Designing a Minibinder Against the P22AR C-Terminal Domain Protein of Xenorhabdus bovienii

The target is a P22AR C-terminal domain-containing protein from the bacterium Xenorhabdus bovienii; the chain used here may be one domain of it.

Target sequence: MLEGEYIAKEKYSVPKAQQQLSDDELITLCWSWKYLSFCCAYMSDVYPILKAAEHRLAGKFHSMTEDGFRSAREVQSILHRLSADLEPNTFDNSRILRNLRQEFLPLP

The binding site is mostly helical. Its centre is rich in aromatic side chains: W31, Y35, F38 and Y42, with K34 among them. At one end lie D45, V46 and I49; at the other, F91 and D92 sit near two positive residues, R95 and R98. The site therefore offers greasy surface in the middle and charge towards its edges.

The binder is a minibinder of 78 residues. In the starting design, helix 2 and helix 3 supplied the contacts, with a short loop just before helix 2.

Starting design: SEMDELLAEVRRLIAELRDLGGDRMAERLERLADFAEEVGQSPDPIAREVAPQLLRHMIDYVRREIAEYRRDLARLRS

The structures and the binding outcomes described here were all computed from predicted interfaces, and none has been measured. Each trial altered the incumbent, meaning the best design so far, and its changes were kept only if the prediction improved.

Trial 1. Carrying V50->I, H57->Q and L73->A, the binder was probably a weaker binder than the incumbent, which was kept. All three positions are in helix 3. I50 kept V50's contacts with the target's V46 and I49. H57 had hydrogen-bonded to the target's D45, whereas Q57 only touched D45 and Y42. Position 73 stayed at the fringe of F91. Losing the hydrogen bond to D45 may have contributed, but the three changes came together and cannot be separated.

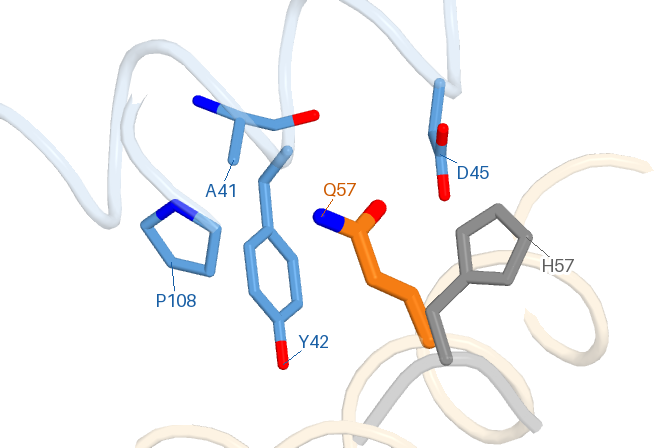
Close-up of H57->Q, with the old side chain gray, the new one orange and the target's A41, Y42, D45 and P108 blue. Only one of the repeated predictions is pictured each time, with dashes for its possible hydrogen bonds; the description keeps to bonds found in a majority of the models.

Trial 2. Adding V39->G, D60->G and L76->A to the binder was predicted to make binding weaker, so the incumbent stayed. V39 (helix 2) and D60 (helix 3) had no steady contact with the target before or after. L76, near the end of helix 3, had rested against the target's F91, and A76 did not reach it. The smaller side chain probably left F91 less covered, though the two glycines may also have mattered, since glycine tends to loosen helices.

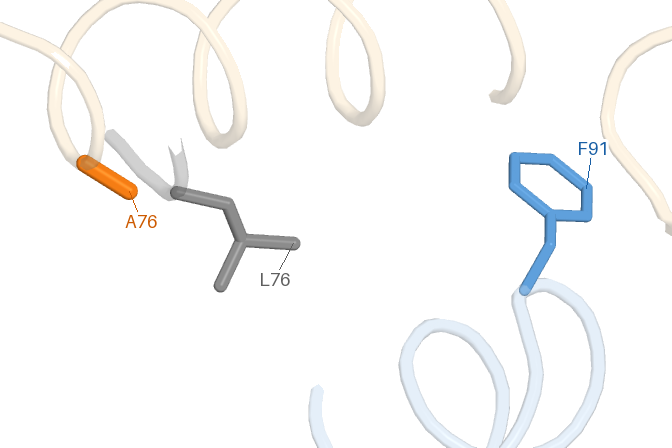
Close-up of L76->A, with the target's F91.

Trial 3. The binder bearing R24->H was predicted to engage the target less tightly than the incumbent did, and the change was dropped. R24, at the start of helix 2, had lain against the target's W31 and D92, hydrogen-bonded to N93, and made a hydrogen bond to D92 through its own backbone. The model gave no dependable placement for H24, so its contacts cannot be compared and the cause stays open.

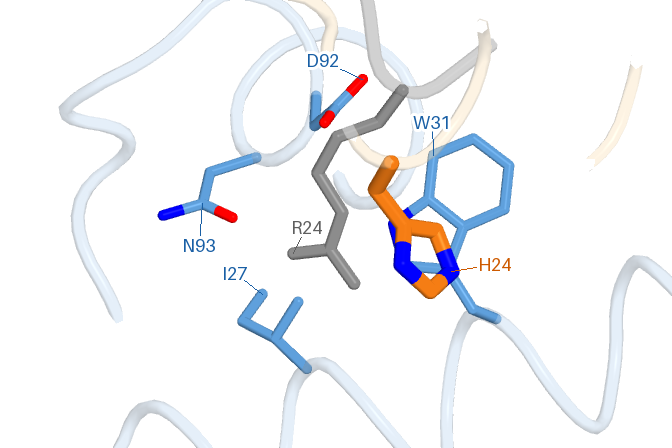
Close-up of R24->H, with the target's I27, W31, D92 and N93.

Trial 4. Carrying R24->A, H57->Q and E68->Y, the binder was probably a much weaker binder than the incumbent, which was retained. In the incumbent, R24 met the target's W31, D92 and N93, H57 hydrogen-bonded to D45, and E68 lay against R95. The new interface could not be modelled reliably. One likely factor is that alanine has no polar group with which to replace arginine's hydrogen bond to N93, but the trial does not isolate any of the three.

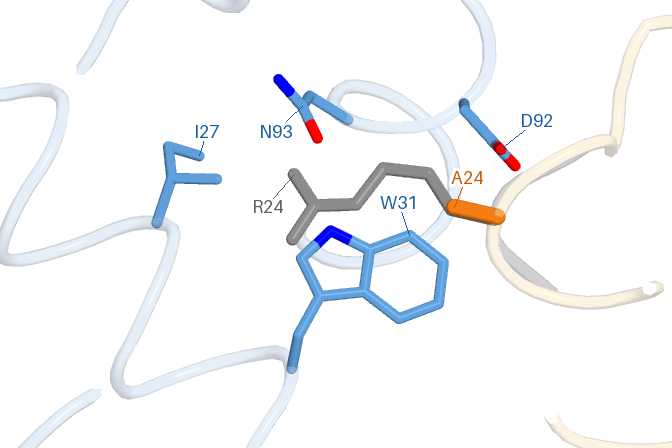
Close-up of R24->A, laid onto the earlier design's pose, with the target's I27, W31, D92 and N93.

Trial 5. Adding R24->H, Q53->E and Y61->F to the binder was predicted to make binding tighter, and all three became part of the incumbent. H24 touched the target's W31 and hydrogen-bonded to D92 through both side chain and backbone. E53, in helix 3, still touched I49 but now sat near D45, a like charge. F61, also in helix 3, gave up Y61's hydrogen bond to K34 and lay against K34 and F38. Elsewhere, the binder's E65 gained a salt bridge with K34, while M25, R28 and L32 each lost a contact. The new salt bridge may have helped, but credit belongs to the group.

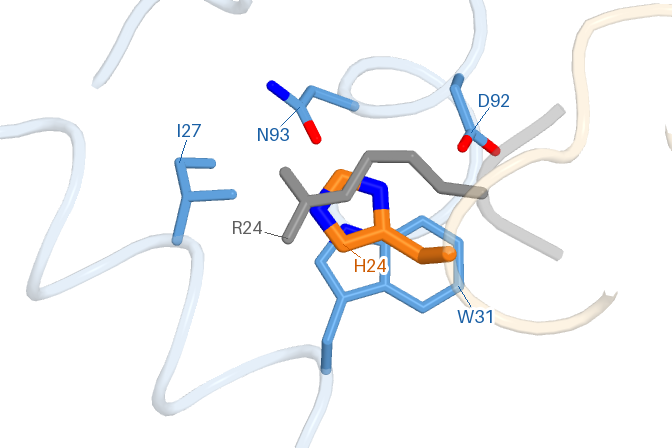
Close-up of R24->H, with the target's I27, W31, D92 and N93.

Trial 6. The binder bearing Y69->E was predicted to engage the target far less tightly than the incumbent did, so the change was rejected. Y69, in helix 3, had touched the target's F91 and R95 and hydrogen-bonded to D92. E69 kept only F91. The whole pose shifted: the binder's L17 and L20 moved onto F91, while L29 and L32 came away from F38. A negative side chain close to the negative D92 is a plausible cause.

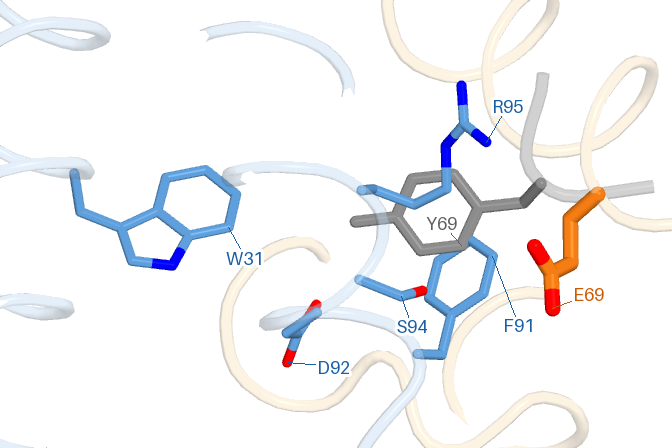
Close-up of Y69->E, with the target's W31, F91, D92, S94 and R95.

Trial 7. Carrying L32->Y, E68->Q and L73->D, the binder was probably a much weaker binder than the incumbent, which stood. L32, in helix 2, had rested on the target's Y35 and F38. In helix 3, E68 had formed a salt bridge with R95, and L73 had covered F91. No trustworthy interface was predicted for the variant. Neutral glutamine cannot form that salt bridge, which may be part of the answer, but the three changes were not tested apart.

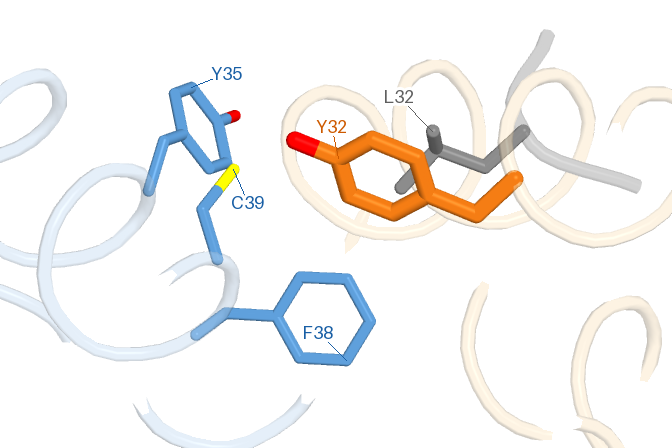
Close-up of L32->Y, with the target's Y35, F38 and C39.

Trial 8. Adding F61->Y to the binder was predicted to make binding much weaker, so F61 was kept. This change undid one part of trial 5 while leaving H24 and E53 in place. F61 had lain against the target's K34 and F38; Y61 could not be placed with confidence. The extra hydroxyl makes the ring more polar, which may suit F38 less well, although tyrosine had been able to hydrogen-bond to K34 in the starting design.

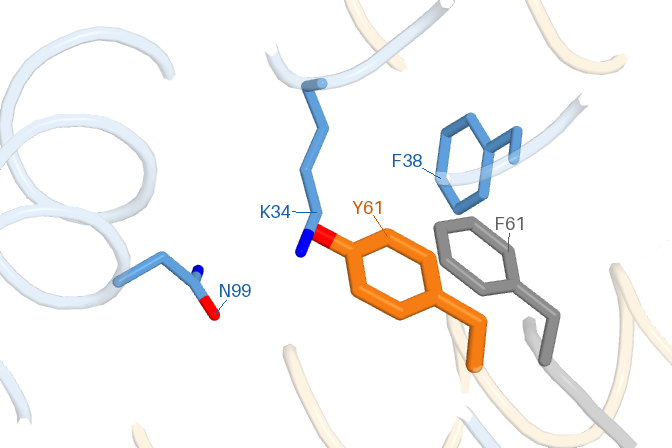
Close-up of F61->Y, with the target's K34, F38 and N99.

Trial 9. The binder bearing G21->Y was predicted to engage the target far less tightly than the incumbent did, and glycine was kept. G21 lies in the loop before helix 2, where it only grazed the target's D92. The variant's interface was not predicted reliably. A bulky ring in place of the smallest residue probably crowded this tight spot.

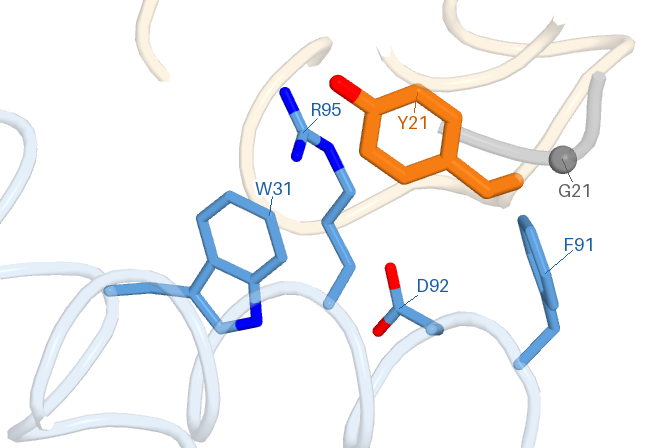
Close-up of G21->Y, with the target's W31, F91, D92 and R95.

Trial 10. Carrying R28->I, the binder was probably a weaker binder than the incumbent, which was kept. R28, in the middle of helix 2, had touched the target's Y35. I28 touched Y35, W31 and F38, and the binder's M25 and L32 gained contacts too. In exchange, H57 lost its contacts with F38 and A41. The contacts at position 28 improved on paper, so they do not explain the result.

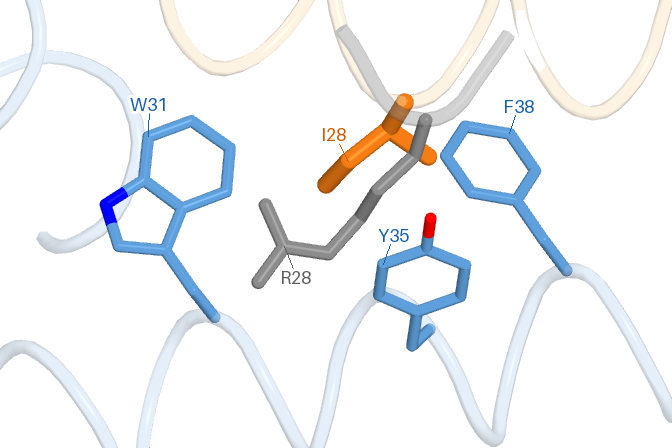
Close-up of R28->I, with the target's W31, Y35 and F38.

Trial 11. Adding M25->F to the binder was predicted to make binding weaker, and the incumbent kept its methionine. M25, in helix 2, had touched the target's W31 and K34. F25 held both and added Y35 and F38, while the binder's H57 and M58 gained contacts with D45 and Y42. Nothing in these contacts accounts for the loss.

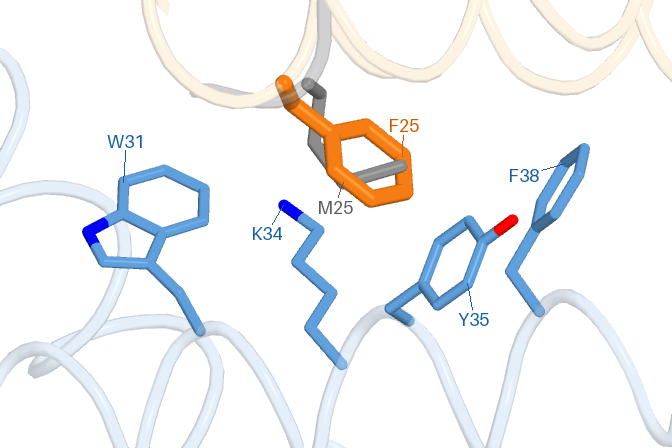
Close-up of M25->F, with the target's W31, K34, Y35 and F38.

Trial 12. The binder bearing G22->K, E65->K and D72->Q was predicted to engage the target far less tightly than the incumbent did, and none of the changes was kept. G22, in the loop, had only grazed the target's D92. In helix 3, E65 had formed a salt bridge with K34, and D72 had formed salt bridges with R95 and R98. The variant had no dependable pose. K65 would set positive against positive at K34, and Q72 has no charge to offer the arginines; either could have hurt, but the trial cannot say which did.

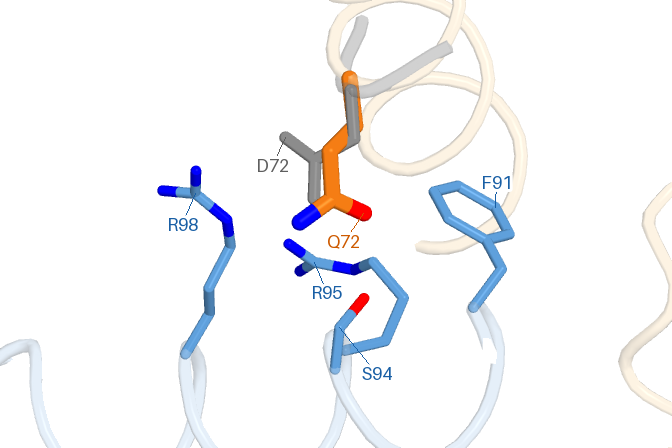
Close-up of D72->Q, laid onto the earlier design's pose, with the target's F91, S94, R95 and R98.

Trial 13. Carrying R28->F, the binder was probably a stronger binder than the incumbent, and F28 was carried forward. R28 had touched only the target's Y35, whereas F28 lay against Y35, F38 and C39. The binder's M25, L32 and H57 also gained contacts with Y35, Y42 and D45 respectively. Isoleucine had reached Y35 and F38 as well without a predicted gain, so the aromatic ring, rather than greasiness alone, may be what suits this patch.

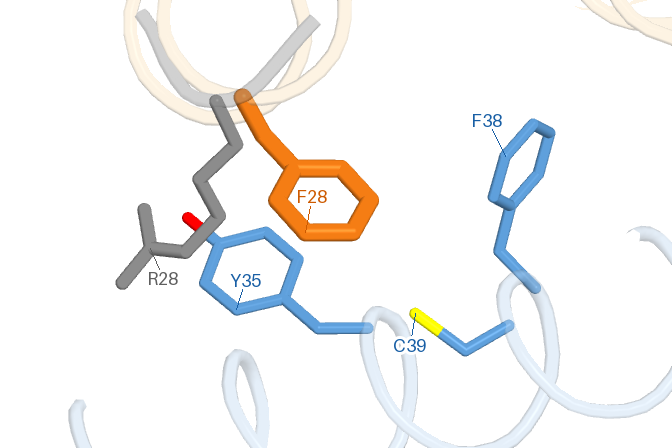
Close-up of R28->F, with the target's Y35, F38 and C39.

Trial 14. Adding G22->A, F28->R and E65->L to the binder was predicted to make binding much weaker, so the incumbent stood. F28 had covered the target's Y35, F38 and C39, and E65 had held its salt bridge with K34; G22 had only grazed D92. No confident interface emerged. Arginine gives up the aromatic ring and leucine gives up the charge, and both losses may have counted.

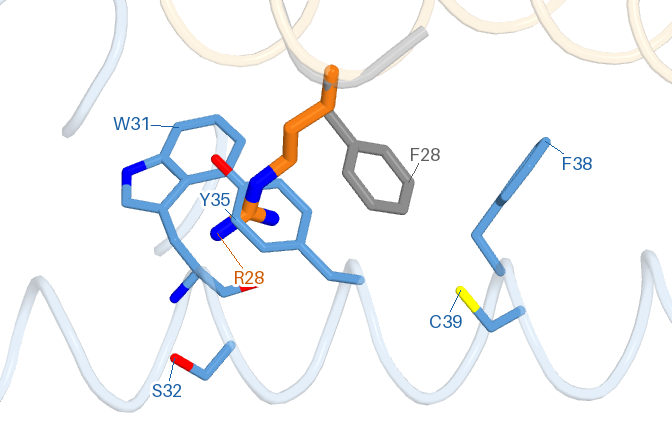
Close-up of F28->R, laid onto the earlier design's pose, with the target's W31, S32, Y35, F38 and C39.

Trial 15. The binder bearing P52->V was predicted to engage the target more tightly than the incumbent did, and V52 was kept. Position 52 is in helix 3 and had no steady contact with the target before or after. Around it, the backbone of the binder's V50 gained a hydrogen bond to Y42, E53 touched D45 and L54 touched F38, while L32, V50 and H57 each lost a contact. Proline lacks the backbone hydrogen that helices use, so valine may simply have suited the helix better.

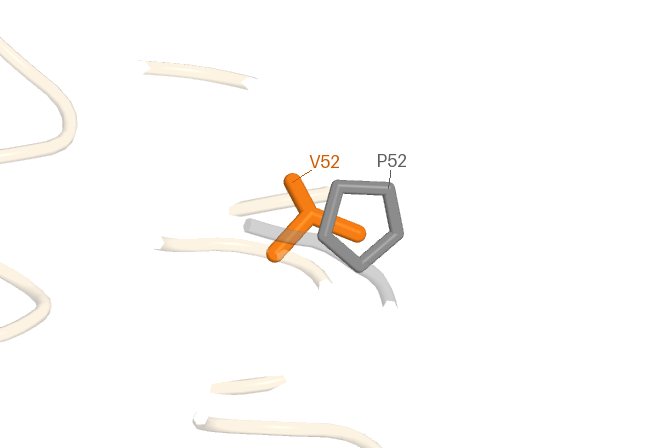
Close-up of P52->V, with no target residue close enough to be drawn.

Trial 16. Carrying F28->M, the binder was probably a much weaker binder than the incumbent, which kept F28. M28 touched the target's Y35 and F38, just as F28 had, so the list of contacts does not explain the size of the drop. The loss of the aromatic ring is a reasonable inference, in line with the outcome for isoleucine.

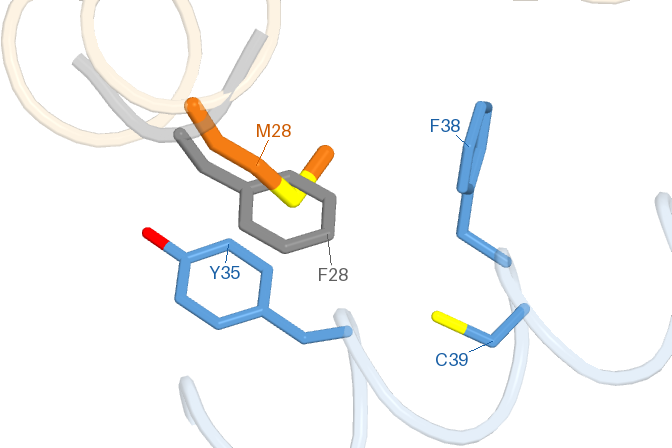
Close-up of F28->M, with the target's Y35, F38 and C39.

Trial 17. Adding L76->Q to the binder was predicted to make binding much weaker, and leucine was kept. L76 had rested on the target's F91; Q76 was left with only marginal contact, and the binder's M58 lost F38. A polar amide is probably a poor partner for a phenylalanine ring.

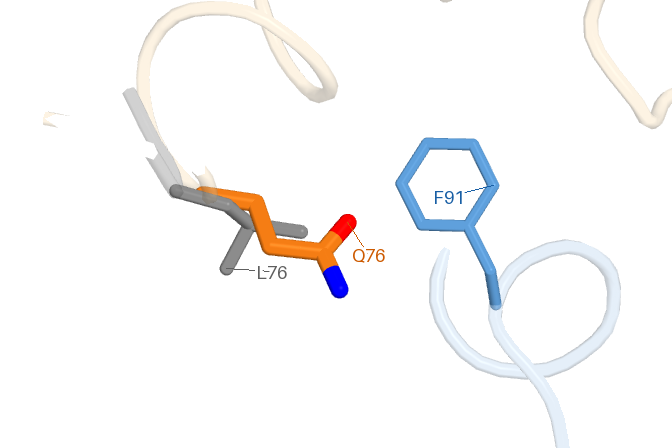
Close-up of L76->Q, with the target's F91.

Trial 18. The binder bearing E53->P, L73->V and L76->Y was predicted to engage the target far less tightly than the incumbent did, and the changes were dropped. P53 kept E53's contact with the target's I49 but not the one with D45. V73 and Y76 both still touched F91. The binder's I46 and L54 lost A53 and F38. A proline within helix 3 may have disturbed it, but the trial does not separate the three changes.

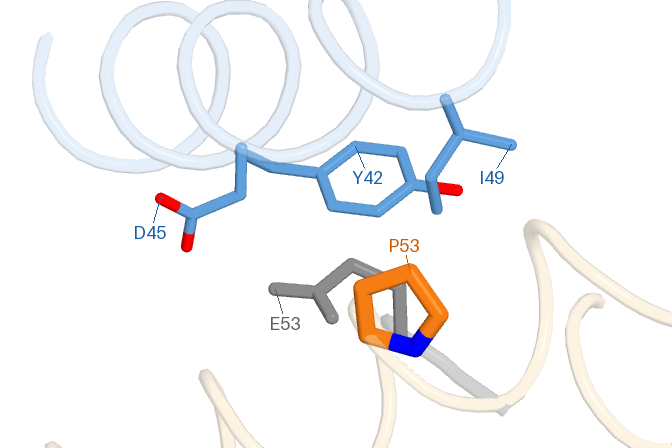
Close-up of E53->P, with the target's Y42, D45 and I49.

The overall best was therefore the design from trial 15, which differs from the start by R24->H, R28->F, P52->V, Q53->E and Y61->F. It was predicted to bind much more tightly than the starting design.

Final design: SEMDELLAEVRRLIAELRDLGGDHMAEFLERLADFAEEVGQSPDPIAREVAVELLRHMIDFVRREIAEYRRDLARLRS

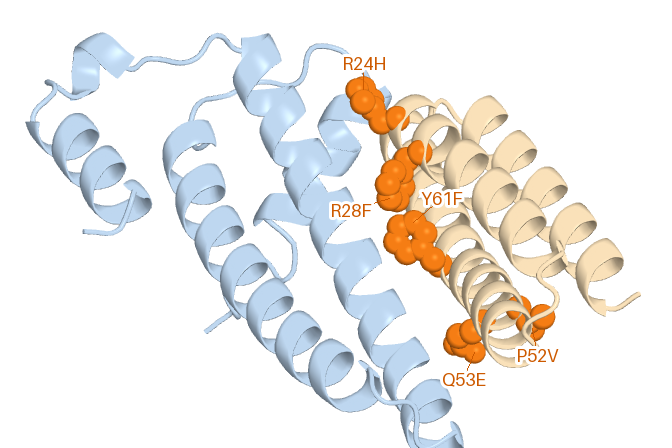
The whole final complex, with the target pale blue, the binder pale orange and the side chains that differ from the start shown as orange spheres.

What this target wants from a binder

The predictions favor an aromatic, nonpolar centre. Position 28 should be phenylalanine, facing the target's Y35 and F38: arginine, isoleucine and methionine all fared worse there. Position 61 also favors phenylalanine over tyrosine, at least alongside H24 and E53. More ring is not always better, however, since M25 was preferred to phenylalanine.

At the F91 end, Y69 should stay, as it combines contact with F91 and a hydrogen bond to D92, and glutamate there fared far worse. L76 should stay nonpolar; glutamine failed alone, while alanine and tyrosine failed only in groups. L73 looks similar, but every change to it came with others.

Acids at 65, 68 and 72 match the target's K34, R95 and R98. Keeping them is sensible, though they were never tested singly. H57 is likewise worth keeping for D45, with the same doubt. Histidine at 24 is favored only in company: it was predicted to weaken the starting design alone, yet belonged to the group that improved it. The share owed to E53 is unknown.

Finally, the predictions advise against a bulky residue at G21 and favor valine over proline at 52, a reminder that a residue without steady contact can still matter.